Changes to a minibinder against a fimbrial-type adhesion domain

The binder covered a groove between two strands of a fimbrial-type adhesion domain-containing protein from Enterobacteriaceae, a surface with hydrophobic side chains on its floor and polar ones along its rims. All structures and outcomes described here were computed, and no affinity was measured.

Target sequence: MRTPSKIAALLLMVGNSSTVQANSTITMQGTVVPSACTVDTDTADKQVDLGSFYRSQLINAGQGGDWHDFSLLLKQCPEGTHSATVTFNGTPDSDDATAFKNSGEANSVALRLASADHDTTYSNGSTMEALIDDSTRTATFPLAARIFTPKGNAGSGSFNSVINVDFTYE

Starting binder: GEFNYYSPSGKKKNPKDHPKYEEYKKIFKEAIELMKKDNKALVTINNSEKGLEKKVEFLKEYIKEKKEKQ

Computed backbone of the complex, before any changes:
């Protein structure tokens, strides 16, 4: 006679344990509305001019031309955004997958993309983060590019490399 | 924005002297506005007219694709 009462009490305790977790599962407002900066007009179509380069700089494997500095600029960043991330997309070079392919006529050259201090190399699929300056509501991505010859003995001709970039925000 | 115009030797020229200046100006302006709306940018590293022609082809296709999604 007493065993059924203990089982019934135990069943009630098991039934109640599943209802106590409600507070941990409720989030207020599911939609994250993307906050987007304005891409500066010069940045939307960034054109880096290599000028002239000399084959004497591109003889031995790994040699490169001069670095060309540029930046990507985001403006009018909404309040509540703290950082921006750029993702670099382009065609990898067949001789060095960490570089971008030349679609121009010059053989055995590729594009090296790096941070402006040259310490970080960016390749296809690489990301770079920049903090949004609270006082100006801008983010700047300081970059540099140069041609180089992964296997040496670069040929003459034209250079053309195109990198698509996407911006995301936090 | 303006586009870069190159002599056969790779020297920079005034884009207003390009035979297709008005066509290219229109294409670049339209593509820039669409890229800004899409939160995108295009980085071109170039020193030649052939590179400019390839870029214009890319921008025309980009504009066409965005208009077809409307």

Binder residues 40 to 46 formed a strand in the groove, hydrogen bonding to target residues A44 to V48 on one side and S161 to V165 on the other. An N-terminal loop and two helices lay alongside. Each mutant was made from the best design so far and compared with it.

Mutant 1. Changing K to M at position 40 left predicted affinity about the same. On the binder's strand, K40 had formed a salt bridge with target D166, whereas the uncharged methionine only grazed that area. The bridge appeared dispensable, and the starting design was retained.

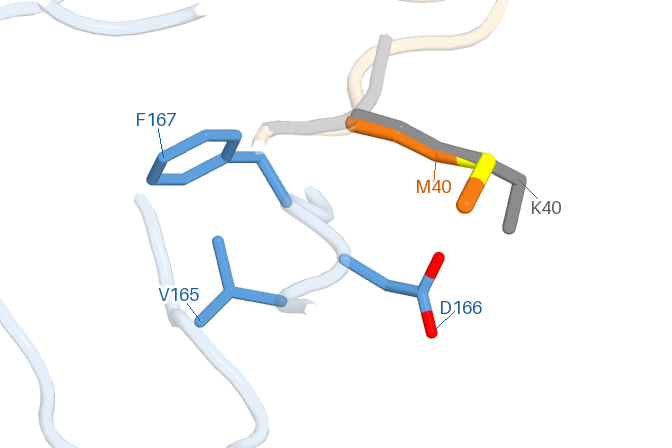
K to M at position 40 near target V165, D166 and F167, with the old side chain gray, the new one orange and target residues blue. Each close-up shows one of several predicted models, with close polar atoms joined by dashes; the text counts only contacts that most of the models share.

Mutant 2. With A to D at position 41, K to L at 55 and F to P at 58, predicted affinity decreased sharply. No reliable bound pose emerged. Binder A41 had packed against target T43, A44 and F167, an unpromising place for a charge. In the second helix, leucine could not replace the salt bridge from K55 to target D45, and proline may have distorted the backbone. These effects could not be separated.

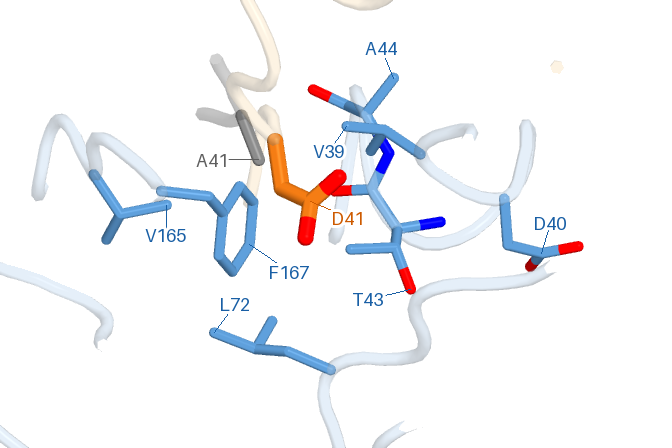
A to D at position 41, overlaid on the earlier pose near target T43, A44, V165 and F167.

Mutant 3. Changing N to I at position 39 was predicted to destabilize the complex severely. Just before the binder's strand, N39 had hydrogen bonded to target Y169 and the backbone of F167. Isoleucine has no polar side-chain group to do this, which may explain why the binder could no longer be placed with confidence.

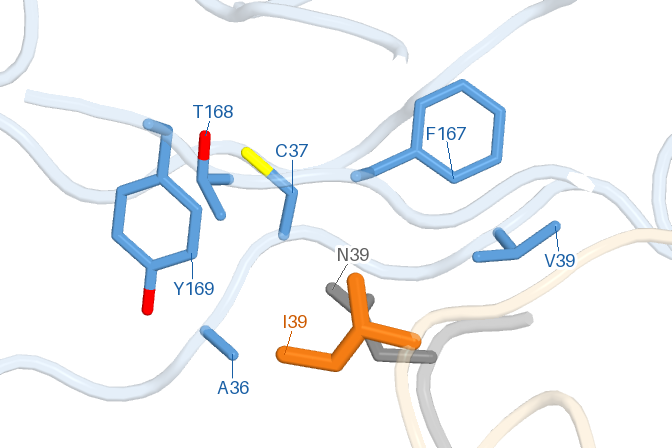
N to I at position 39, near target F167, T168 and Y169.

Mutant 4. The mutant with K to G at position 50 came out roughly level in the prediction and was not kept. K50, in the binder's second helix, had formed a salt bridge with target E105, while glycine made no lasting contact. This peripheral charge pair seemed to contribute little.

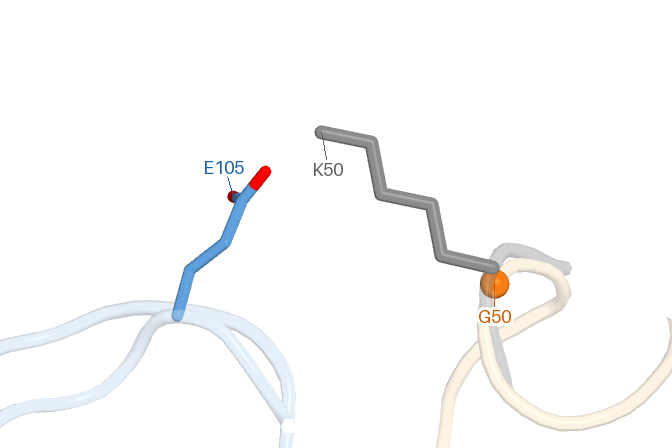
K to G at position 50, near target E105.

Mutant 5. Combining A to P at position 41, L to S at 42 and G to S at 51 gave a binder predicted to bind far more weakly. Its placement was uncertain. Proline lacks the amide hydrogen used in strand pairing, and A41 had paired with target V165. Serine would also offer less surface than L42 had to target V162 and N164. Binder G51 had only brushed target N160. No single change could be blamed.

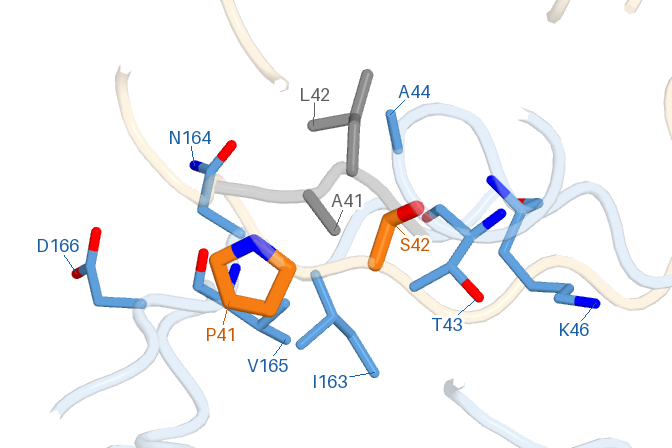
L to S at position 42 and A to P at 41, overlaid on the earlier pose near target A44, K46, N164 and V165.

Mutant 6. Changing G to A at position 51 made no appreciable difference to predicted affinity. The added methyl group on the binder's second helix turned a glancing contact with target N160 into packing. There seemed to be room for it but little benefit, and glycine stayed.

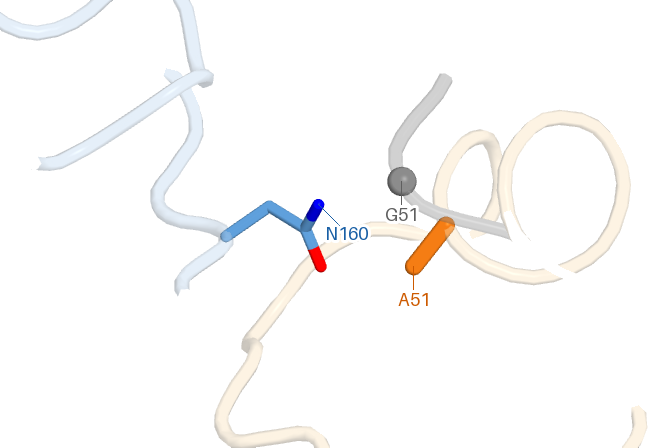
G to A at position 51, near target N160.

Mutant 7. A to P at position 41, V to I at 43 and K to F at 55 together came out far behind in the prediction. No dependable pose was found. Proline again threatened pairing with target V165, and phenylalanine removed the charge facing target D45. Binder V43 had packed against target K46 and F70, but the effect of enlarging it was hidden by the other changes.

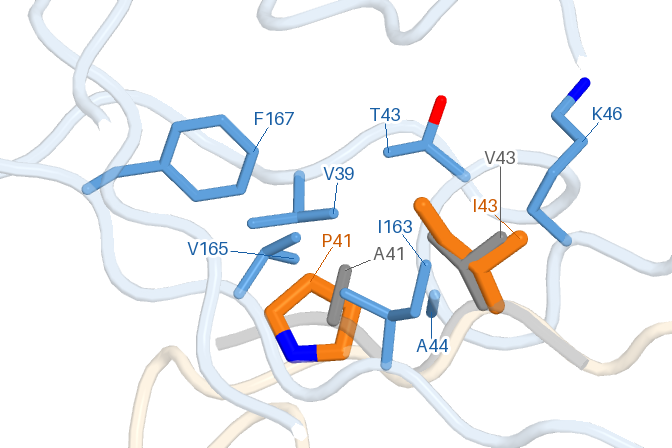
A to P at position 41 and V to I at 43, near target A44, K46, I163 and V165.

Mutant 8. With K to R at position 55, predicted affinity was essentially unchanged. Arginine kept the salt bridge to target D45 and also hydrogen bonded to and packed against target Q47, while binder F28 lost its packing on D45. Either positive residue seemed suitable, and lysine was retained.

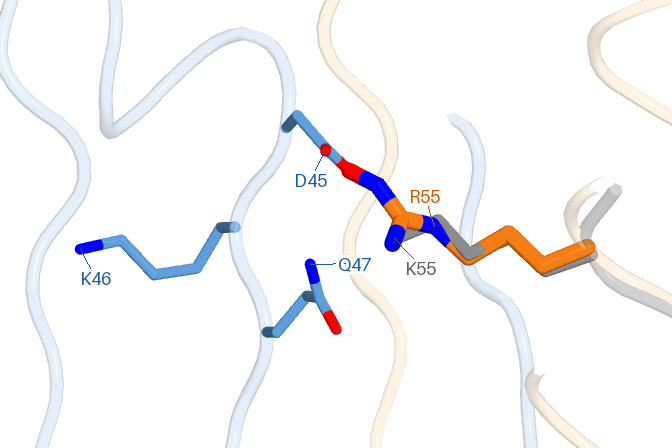
K to R at position 55, near target D45, K46 and Q47.

Mutant 9. Changing A to I at position 41 caused a large decrease in predicted affinity. The binder no longer had a well-defined pose. Alanine had fitted against target T43, A44 and F167 while its backbone paired with V165. Isoleucine is also hydrophobic, so its branched bulk was the likely problem.

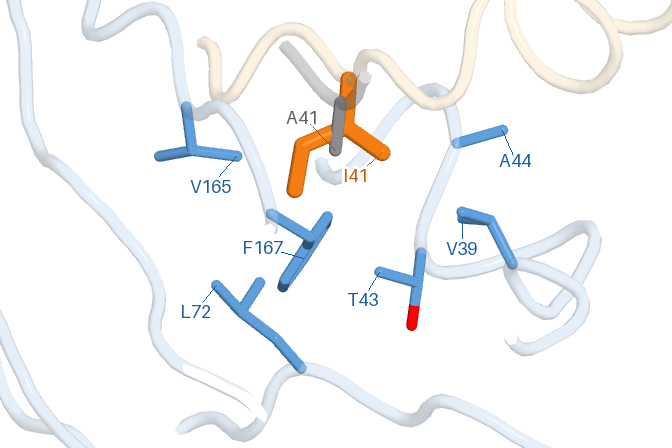
A to I at position 41, near target V39, T43, A44, L72 and F167.

Mutant 10. F to L at position 28, K to P at 36 and A to G at 41 were jointly predicted to destabilize the complex greatly. The pose was unreliable. In the binder's first helix, F28 had packed on target D45, and K36 had hydrogen bonded to target T41. Proline could disrupt that helix, while glycine would remove the methyl packing at 41 and loosen the strand. Their separate costs remained unknown.

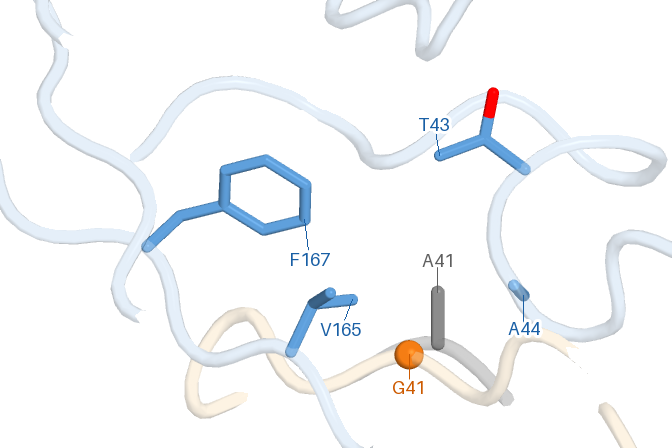
A to G at position 41, near target T43, A44, V165 and F167.

Mutant 11. The binder with K to F at position 55 was predicted to bind much more weakly. It could not be positioned confidently, and phenylalanine cannot form lysine's salt bridge with target D45. Since arginine had been tolerated, the site probably favored a positive charge, although the ring's bulk may also have mattered. This change alone could have accounted for the result of mutant 7.

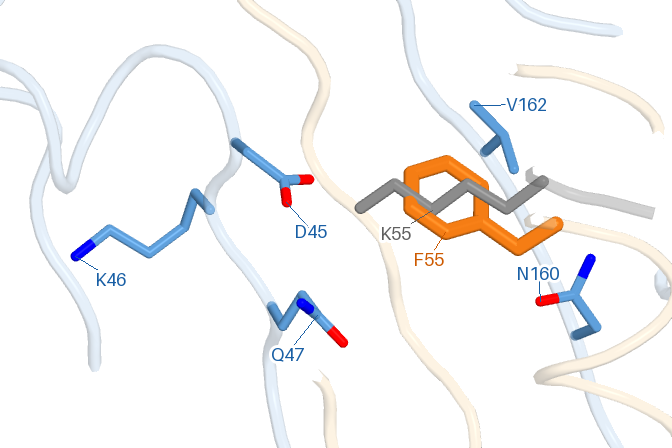
K to F at position 55, near target D45, Q47 and V162.

Mutant 12. Changing K to Y at position 12 increased predicted affinity, and this became the best design so far. The local contacts did not explain it: K12, in the binder's N-terminal loop, had only grazed target D49, and tyrosine made no stable contact. Elsewhere, binder N39 gained packing on target F167, and binder I45 gained contacts with target N160 and S161, while binder E2, Y6 and N47 lost some of theirs. The effect may have been indirect.

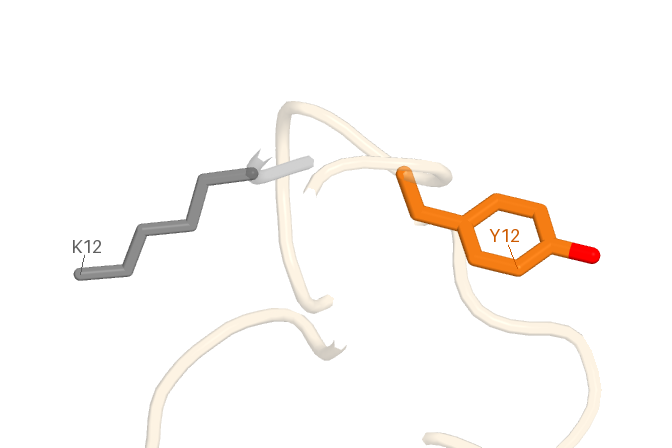
K to Y at position 12, with the old binder overlaid on the new pose and no target residue close enough to be drawn.

Mutant 13. On the Y12 design, V to R at position 43, S to R at 48 and F to L at 58 lowered predicted affinity steeply. No convincing pose remained. Binder V43 had pointed into the groove toward target F70, where a long, charged side chain would be hard to bury. Binder S48 and F58 had been at the fringe of the interface, so position 43 was a plausible but unproven cause.

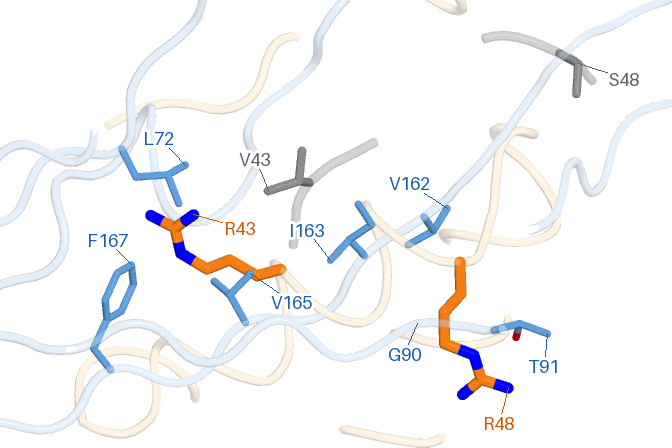
V to R at position 43 and S to R at 48, overlaid on the earlier pose near target L72, I163, V165 and F167.

Mutant 14. A mutant carrying I to V at position 45, K to I at 50 and K to I at 55 fell far behind in the prediction. Valine kept packing on target L50, L111 and F159 but lost contact with V48. Binder I50 only skimmed target E105, where K50 had already ceased to make a steady contact. Binder I55 gave up the salt bridge to target D45, a likely contributor given mutant 11, though its effect was not isolated here.

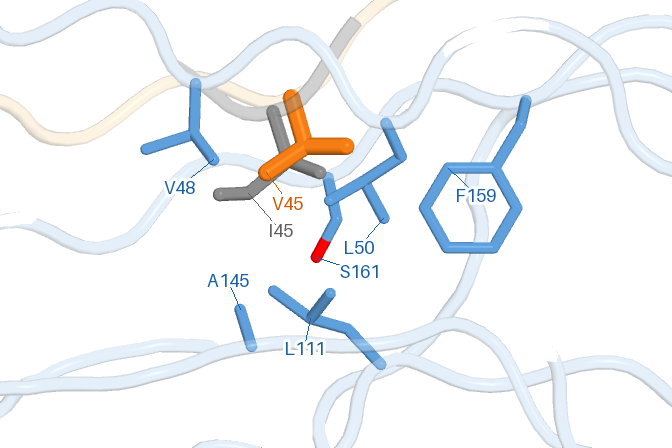
I to V at position 45, near target V48, L50, L111 and F159.

Mutant 15. Changing A to I at position 41, this time in the Y12 design, was predicted to destabilize the complex severely. As in mutant 9, no trustworthy pose emerged. The repeat supported the inference that the space beside target T43, A44 and F167 was too tight for isoleucine.

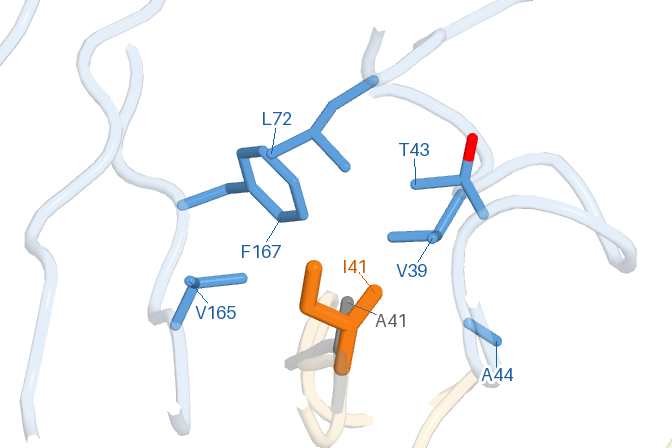
A to I at position 41, overlaid on the earlier pose near target T43, A44, V165 and F167.

Mutant 16. With N to R at position 4, V to L at 43 and I to A at 45, predicted affinity increased, and all three changes were kept. Binder R4 packed on target Q47 and hydrogen bonded to its backbone, replacing a bond from N4 to the backbone of target D45. Leucine retained packing on target K46 and F70 and also reached L113 and I163. Alanine lost packing on target V48, L111 and S161 but kept L50, F159 and the backbone pairing with S161. Binder Y12 now hydrogen bonded to and packed on target D49. Fuller packing at 43 may have offset the smaller residue at 45, but no change could be credited alone.

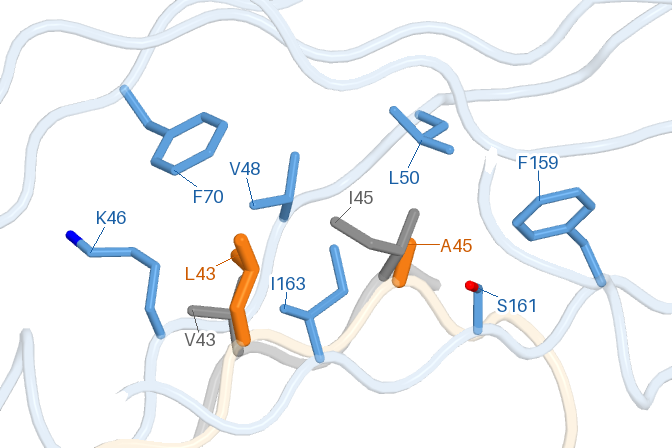
V to L at position 43 and I to A at 45, near target K46, L50, F70, F159 and I163.

Mutant 16 was the best design overall, carrying R4, Y12, L43 and A45. It had a confidently modelled interface and was predicted to bind far more tightly than the starting design.

Final binder: GEFRYYSPSGKYKNPKDHPKYEEYKKIFKEAIELMKKDNKALLTANNSEKGLEKKVEFLKEYIKEKKEKQ

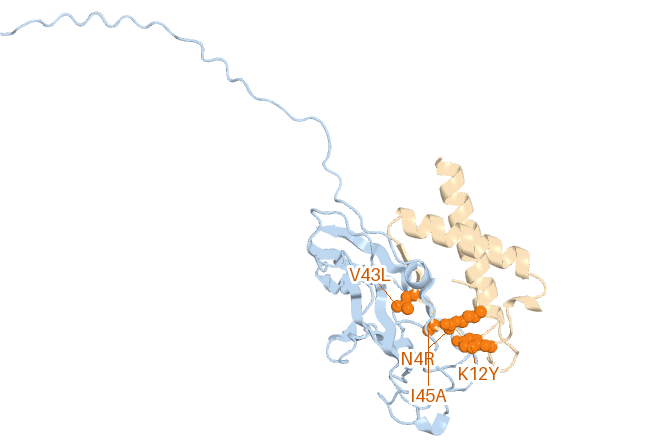
The final complex, with the target pale blue, the binder pale orange and side chains that differ from the start as orange spheres.

For this target, the predictions favored a binder strand that paired with both edges of the groove and pointed hydrophobic side chains inward. Binder position 41 suited alanine, position 43 accepted valine or leucine against target F70, and position 45 accepted isoleucine or alanine near target L50 and F159, with leucine and alanine tested only together. L42 covered target V162 and N164. Around the strand, the predictions favored asparagine at 39 for hydrogen bonding near target F167 and Y169, and lysine or arginine at 55 opposite target D45. Tyrosine at 12 was favorable for less clear reasons, while the salt bridges from binder positions 40 and 50 appeared optional. The clearest things to avoid were bulk at 41 and hydrophobic replacements at 39 or 55. Proline in the strand or helices and charges facing into the groove also looked unfavorable, although they were tested only alongside other changes.